# Fitting a nanobody to a bacterial DUF2769 protein

How does a binder grip a surface where methionines and prolines lie among charged side chains and exposed loop backbone? It has to cover the greasy parts while giving buried polar groups partners to replace water. That is the problem posed by this site on a bacterial DUF2769 domain-containing protein.

Target sequence: MPRVEYNQDNAQKCQCGVCPVQTQSECVKNLMMKMKQMKAQMEQTPENKMPEPKDMPGLYCAIGKAYCQDLDPTKGCVCPTCDVWKENNLKSKYYCQKGNAEVIG

Starting nanobody, 126 residues: QVQLVESGGGLVQPGGSLRLSCVASGFPSEYNLRARYGWFRQAPGKEREGLSRIGSSYYGATSYSDSVKGRFTISRDNAKNTVYLQMNSLKPEDTAVYYCARKDSGYGSSDEYDYWGQGTQVTVSS

All structures and outcomes here are computed predictions, not laboratory measurements. Numbering is sequential along each chain, and CDR1, CDR2 and CDR3 are the nanobody's binding loops. Each variant is made from, and compared with, the best design so far, called the reference.

## Ser105Arg

Binder Ser105, in CDR3, rests against target Gln15 and hydrogen-bonds to the backbone of target Thr81. Should we expect Ser105Arg to keep, gain or lose binding?

It is predicted to lose binding, so serine stays. The variant cannot be placed on the target with confidence. A long, charged arginine plausibly does not fit where a small hydroxyl approaches the backbone.

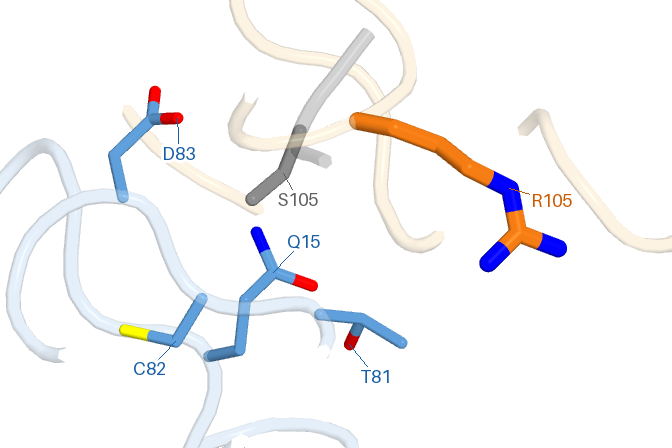
Ser105Arg, with the old side chain gray, the new one orange, and target Gln15, Thr81, Cys82 and Asp83 blue. Here and below, any dashes link polar atoms that lie close in one sampled model; the description keeps to bonds found in a majority of the models.

## Ser56Gly

In CDR2, binder Ser56 hydrogen-bonds to the target's Gln15 and Cys14 backbone. Does Ser56Gly lose affinity?

No, predicted affinity is preserved, and the reference stands. Glycine only grazes target Gln12, but binder Ser63 gains a hydrogen bond to that residue and binder Arg34 meets target Val18. These gains may offset the missing hydroxyl.

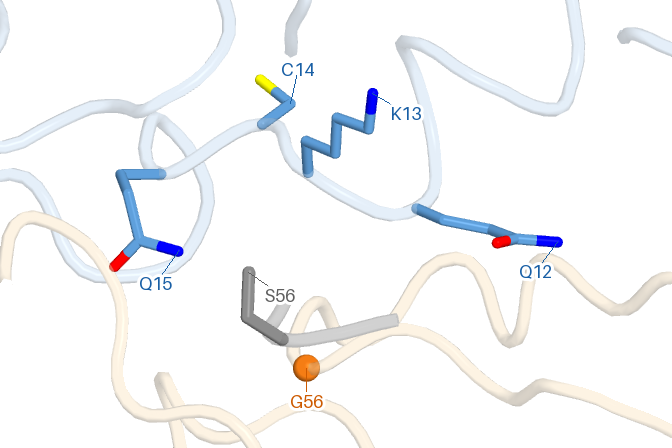
Ser56Gly beside target Gln12, Lys13, Cys14 and Gln15.

## Ser56Phe

Now the same serine, with its bonds to target Cys14 and Gln15, gives way to an aromatic ring. Is binding enhanced by Ser56Phe?

No, modelled binding is diminished, and the edit is dropped. No reliable arrangement of the complex emerges. Since glycine is tolerated, the likelier trouble is added bulk rather than lost hydrogen bonds.

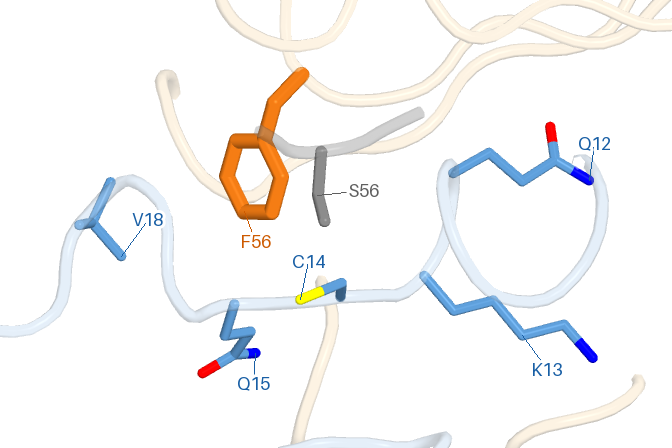
Ser56Phe with target Gln12, Cys14, Gln15 and Val18.

## Ala61Phe

Binder Ala61, also in CDR2, sets its methyl against target Ala11 and Gln12. What happens to binding with Ala61Phe?

It is predicted to improve, and this variant becomes the reference. The ring keeps target Ala11 and reaches target Lys39, Asn48, Met50, Pro51 and Met56, apparently filling a largely nonpolar hollow. Binder Tyr59 gains contact with target Cys14 and a hydrogen bond to the target's Gly17 backbone. Binder Ser63 bonds to target Gln12, while binder Ser56 loses its bond to target Gln15.

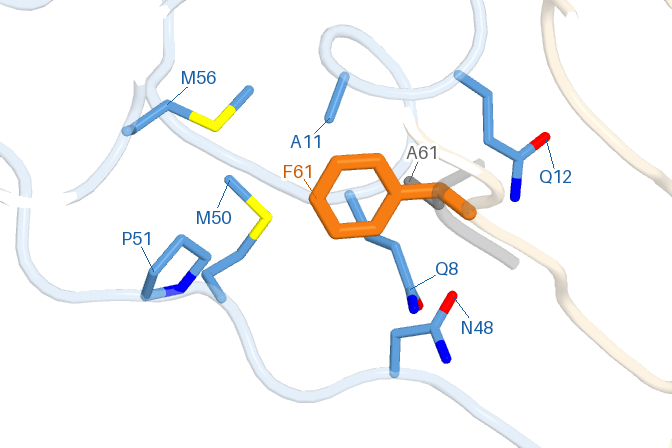
Ala61Phe among target Ala11, Gln12, Asn48, Met50, Pro51 and Met56.

## Tyr59Glu

Binder Tyr59, in CDR2, now lies against target Cys14, Gly17, Met32, Met56 and Pro57. It hydrogen-bonds to the target backbone at Gly17 and Pro57, and its own backbone bonds to target Lys39. Does Tyr59Glu retain, exceed or fall short of the reference's binding?

It falls far short in the prediction, so tyrosine remains. There is no trustworthy bound structure to inspect, but swapping a ring for a charge among methionines probably sacrifices packing and makes burial costly.

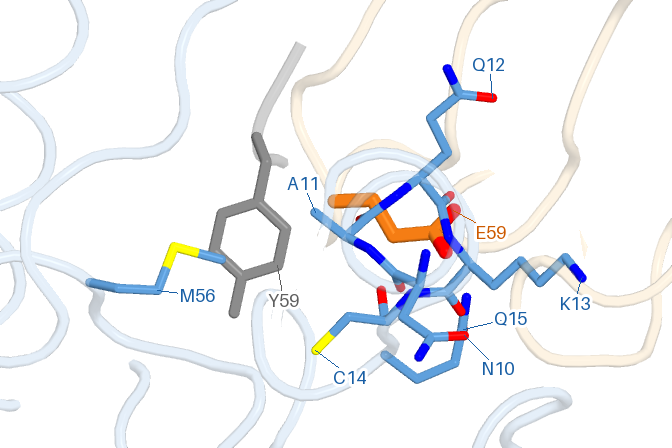
Tyr59Glu laid onto the earlier design's pose, with target Ala11, Cys14, Gln15 and Met56.

## Arg34Tyr

Binder Arg34, in CDR1, hydrogen-bonds to target Thr81. Does Arg34Tyr make the nanobody bind better?

No, it is predicted to bind worse, and arginine is kept. Tyrosine leans on target Val18 instead, and other contacts disappear, including the backbone bond from binder Gly106 to target Asp83. The new packing seems a poor trade for arginine's flexible polar reach.

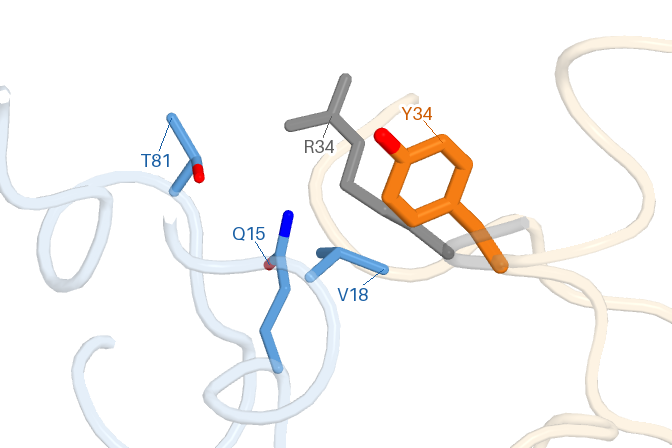
Arg34Tyr near target Gln15, Val18 and Thr81.

## Phe61Leu

Binder Phe61 spans the hollow lined by target Ala11, Met50, Pro51 and Met56. Would you expect Phe61Leu to keep, gain or lose binding?

It is expected to keep it, and the reference retains phenylalanine. Leucine holds on to target Ala11 alone, while binder Tyr59 picks up target Met35. A hydrophobic side chain larger than alanine may be enough here, aromatic or not.

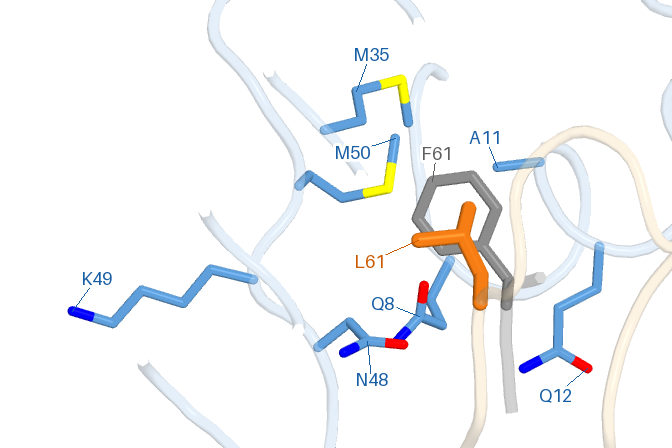
Phe61Leu with target Ala11, Gln12, Met35, Asn48 and Met50.

## Arg36Lys

In CDR1, binder Arg36 lies along target Lys13 and forms a salt bridge with target Asp83. Does Arg36Lys lose affinity?

Yes, predicted affinity drops sharply, and arginine stays. The variant finds no convincing binding position. Charge alone seems insufficient: arginine's flat guanidinium reaches farther and can offer a carboxylate paired hydrogen bonds that lysine cannot match.

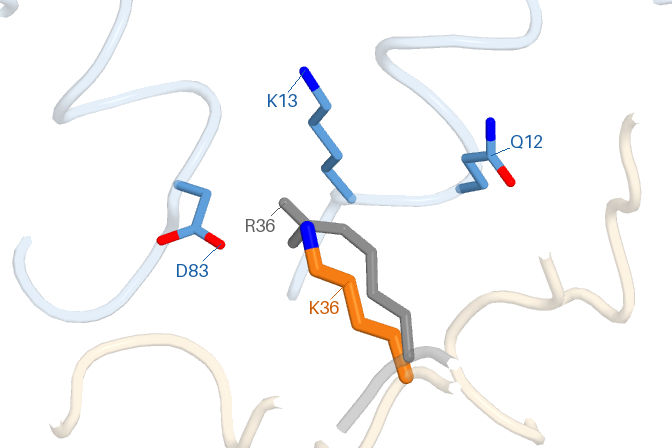
Arg36Lys beside target Gln12, Lys13 and Asp83.

## Gly106Thr

Binder Gly106, in CDR3, hydrogen-bonds through its backbone to target Asp83. Is binding enhanced by Gly106Thr?

No, computed binding is diminished, and glycine is retained. Threonine contacts target Thr81 and Lys86, and its backbone bonds to that lysine instead of the aspartate. Binder Arg34 also loses its bond to target Thr81. A side chain here probably changes how the loop sits.

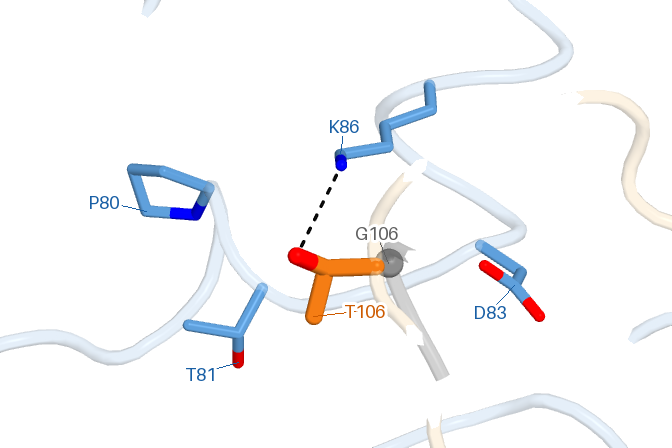
Gly106Thr with target Pro80, Thr81, Asp83 and Lys86.

## Leu33Ala/Tyr107Ser

Binder Leu33, in CDR1, only brushes target Val18, and binder Tyr107, in CDR3, skims target Lys86. What happens if we go with Leu33Ala/Tyr107Ser?

Predicted binding is roughly unchanged, and neither edit is adopted. Alanine has no lasting target contact, while serine still skims the lysine. Both large side chains appear dispensable, as their marginal contacts suggest.

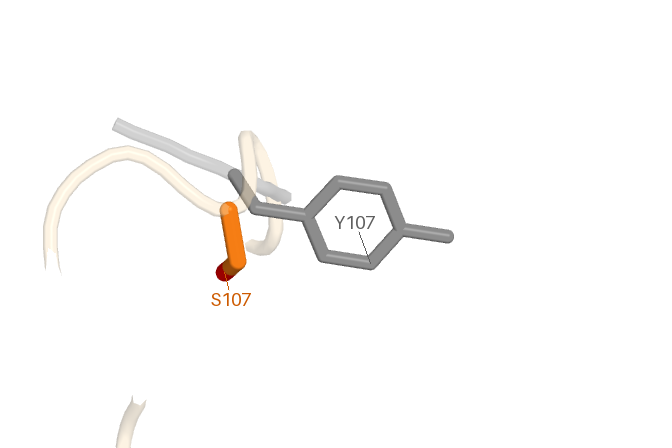
Tyr107Ser, with no target residue close enough to be drawn.

## Gly60Asp/Phe61Asn

Binder Gly60, in CDR2, lightly touches target Lys39 and Asn48, next to the hollow occupied by binder Phe61. Does Gly60Asp/Phe61Asn match, exceed or fall short of the reference?

Its modelled binding falls far short, and the pair is discarded. No dependable complex is predicted. A polar asparagine in a greasy hollow is a reasonable suspect, though this variant cannot separate the two edits.

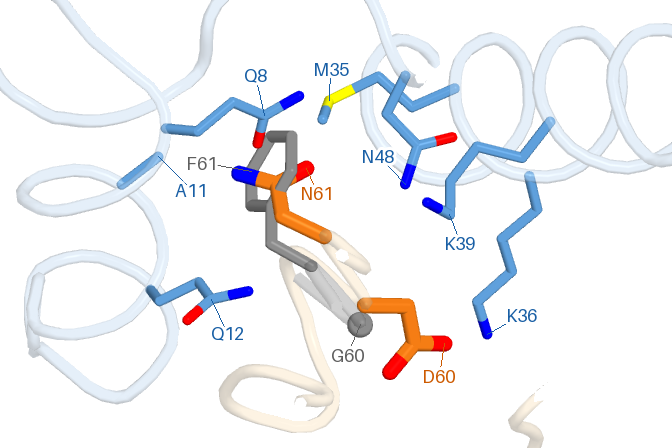
Gly60Asp/Phe61Asn among target Ala11, Met35, Lys36, Lys39 and Asn48.

## Tyr59Phe/Gly106Ser

Binder Tyr59 bonds to the target backbone at Gly17 and Pro57, and binder Gly106 to target Asp83. Does Tyr59Phe/Gly106Ser bind better?

No, it is computed to bind worse, leaving the reference as it is. Phenylalanine still nestles among target Cys14, Met32 and Pro57, but without tyrosine's hydrogen bonds. Serine's backbone switches to target Lys86, as threonine's does. Either change could account for the loss.

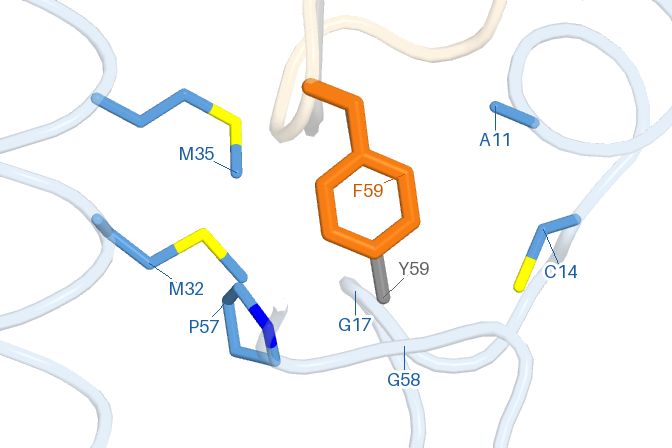
Tyr59Phe with target Cys14, Gly17, Met32, Met35 and Pro57.

## Ser105Asn/Gly106Leu

In the reference, binder Ser105 touches target Gln15, beside the bond from binder Gly106 to target Asp83. Is Ser105Asn/Gly106Leu likely to keep, gain or lose binding?

The prediction is a loss, so neither edit goes forward. Asparagine still meets target Gln15, but leucine hardly reaches target Thr81 and the backbone bond is gone. This stretch of CDR3 may need small residues, although the blame cannot be divided.

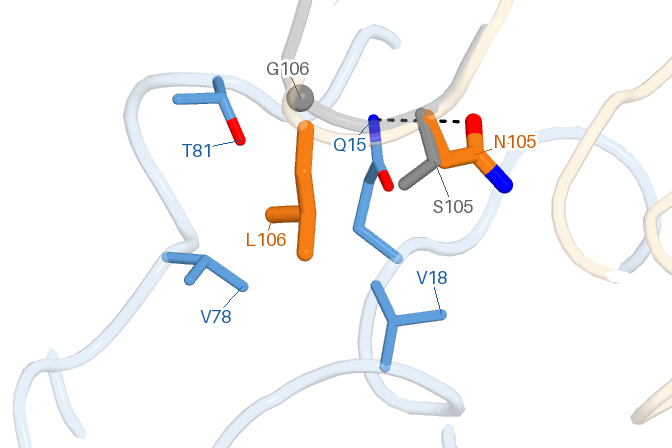
Ser105Asn/Gly106Leu, with the old binder laid onto the new pose, near target Gln15, Val18, Val78 and Thr81.

## Asn32Asp/Gly60Asp

Binder Asn32, in CDR1, has no persistent target contact, and binder Gly60 just grazes target Lys39 and Asn48. Does Asn32Asp/Gly60Asp lose affinity?

No, it gains predicted affinity, and both edits enter the reference. Binder Asp60 forms a salt bridge and a backbone hydrogen bond with target Lys39, while binder Asp32 remains without a steady partner. The charge pair is the likelier cause, though it is not tested alone. This also strengthens the suspicion that Phe61Asn drives the earlier loss.

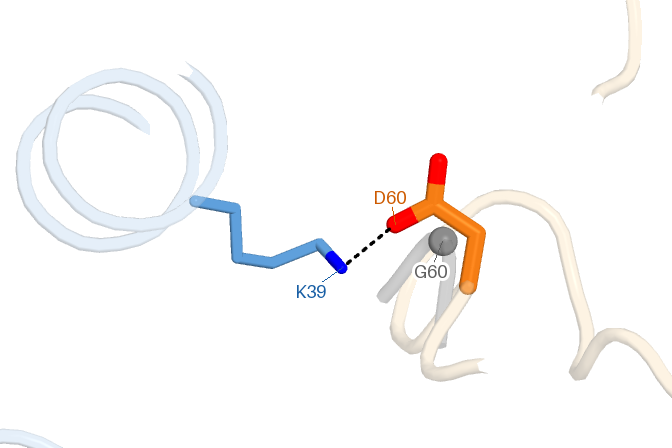
Gly60Asp beside target Lys39.

## Ser56Gly in a different background

Binder Ser56 now makes only glancing contact with target Gln12 and Cys14. Is binding enhanced by Ser56Gly here?

Yes, modelled binding is enhanced, and this variant becomes the reference. Glycine touches the target just as lightly, but neighbouring binder Ser57 now bonds to target Gln15 and rests on target Gly17. Binder Arg34 regains target Thr81, though binder Tyr58 loses some packing. With the serine's original bonds already gone, glycine may cost little and let the loop settle, which would explain why a previously neutral edit helps.

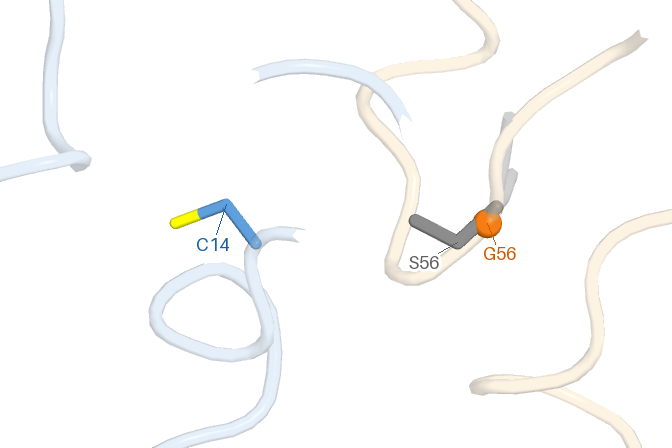
Ser56Gly beside target Cys14.

## Thr62Ser/Ser105Thr

Binder Thr62, in CDR2, hydrogen-bonds to target Gln8 and Asn48, while binder Ser105 bonds to the target's Gln15 and Thr81 backbone. Does Thr62Ser/Ser105Thr retain, exceed or fall short of the reference's binding?

It is predicted to fall far short, and both edits are dropped. Binder Ser62 keeps only faint contacts, and binder Thr105 holds target Gln15 but releases target Thr81. Binder Ser57 loses its new contacts too. Removing one methyl and adding another may unseat both loops, but their shares are unknown.

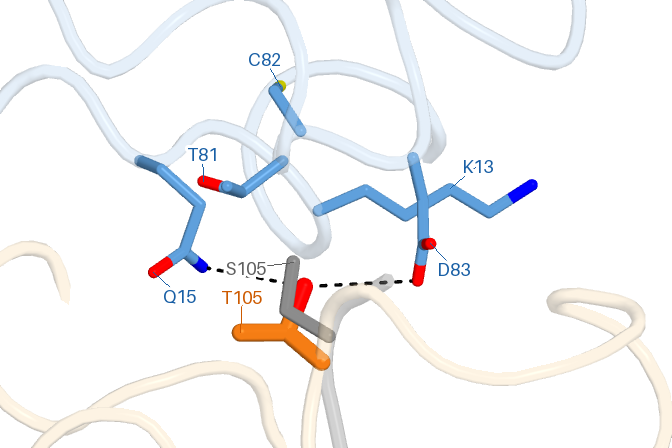
Ser105Thr with target Lys13, Gln15, Thr81 and Asp83.

## Ser110Asn

Binder Ser110, in CDR3, sits against target Asp83 and Glu87 and hydrogen-bonds to the latter. Does Ser110Asn make the nanobody bind better?

No, predicted binding stays about the same, and serine is kept. Asparagine makes no stable contact, but binder Ser57 and Ser105 gain bonds to the target backbone at Cys14 and Asp83 respectively, perhaps compensating.

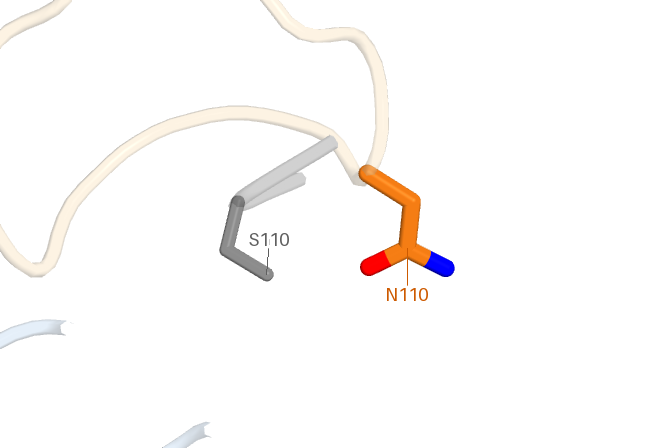
Ser110Asn, with the old binder laid onto the new pose and no target residue close enough to be drawn.

## What this target wants

The best design carries Asn32Asp/Ser56Gly/Gly60Asp/Ala61Phe. It is predicted to bind far better than the starting nanobody, with moderate confidence in its modelled interface.

Final sequence: QVQLVESGGGLVQPGGSLRLSCVASGFPSEYDLRARYGWFRQAPGKEREGLSRIGGSYYDFTSYSDSVKGRFTISRDNAKNTVYLQMNSLKPEDTAVYYCARKDSGYGSSDEYDYWGQGTQVTVSS

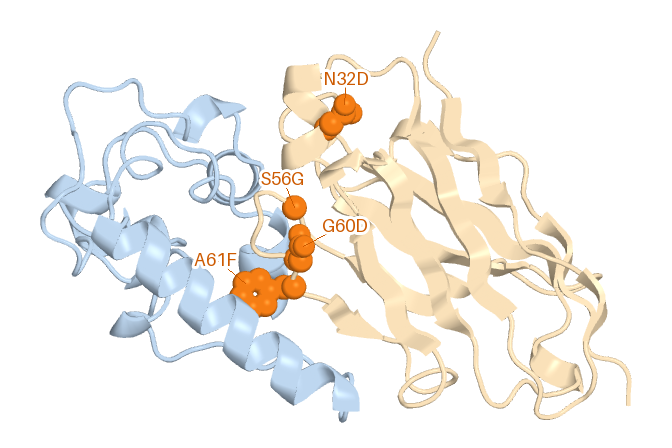
The whole final complex, with the target pale blue, the binder pale orange and side chains that differ from the start as orange spheres.

In the binder's CDR2, the predictions favor Tyr59, which packs among the target's methionines while bonding to its backbone, and a sizeable hydrophobic residue at position 61, either phenylalanine or leucine. Around these they favor Asp60 facing target Lys39, glycine at binder position 56 once the other edits are present, and probably binder Thr62 against target Asn48.

At the polar patch around target Thr81 and Asp83, they favor binder Arg34 and Arg36, together with the small Ser105 and Gly106. Binder positions 33, 107 and 110 tolerate the changes tried.

They argue against bulk at binder positions 56, 105 and 106, a negative charge at 59 and probably a polar residue at 61. Even conservative edits deserve caution where hydrogen-bond geometry matters, as with lysine at binder position 36.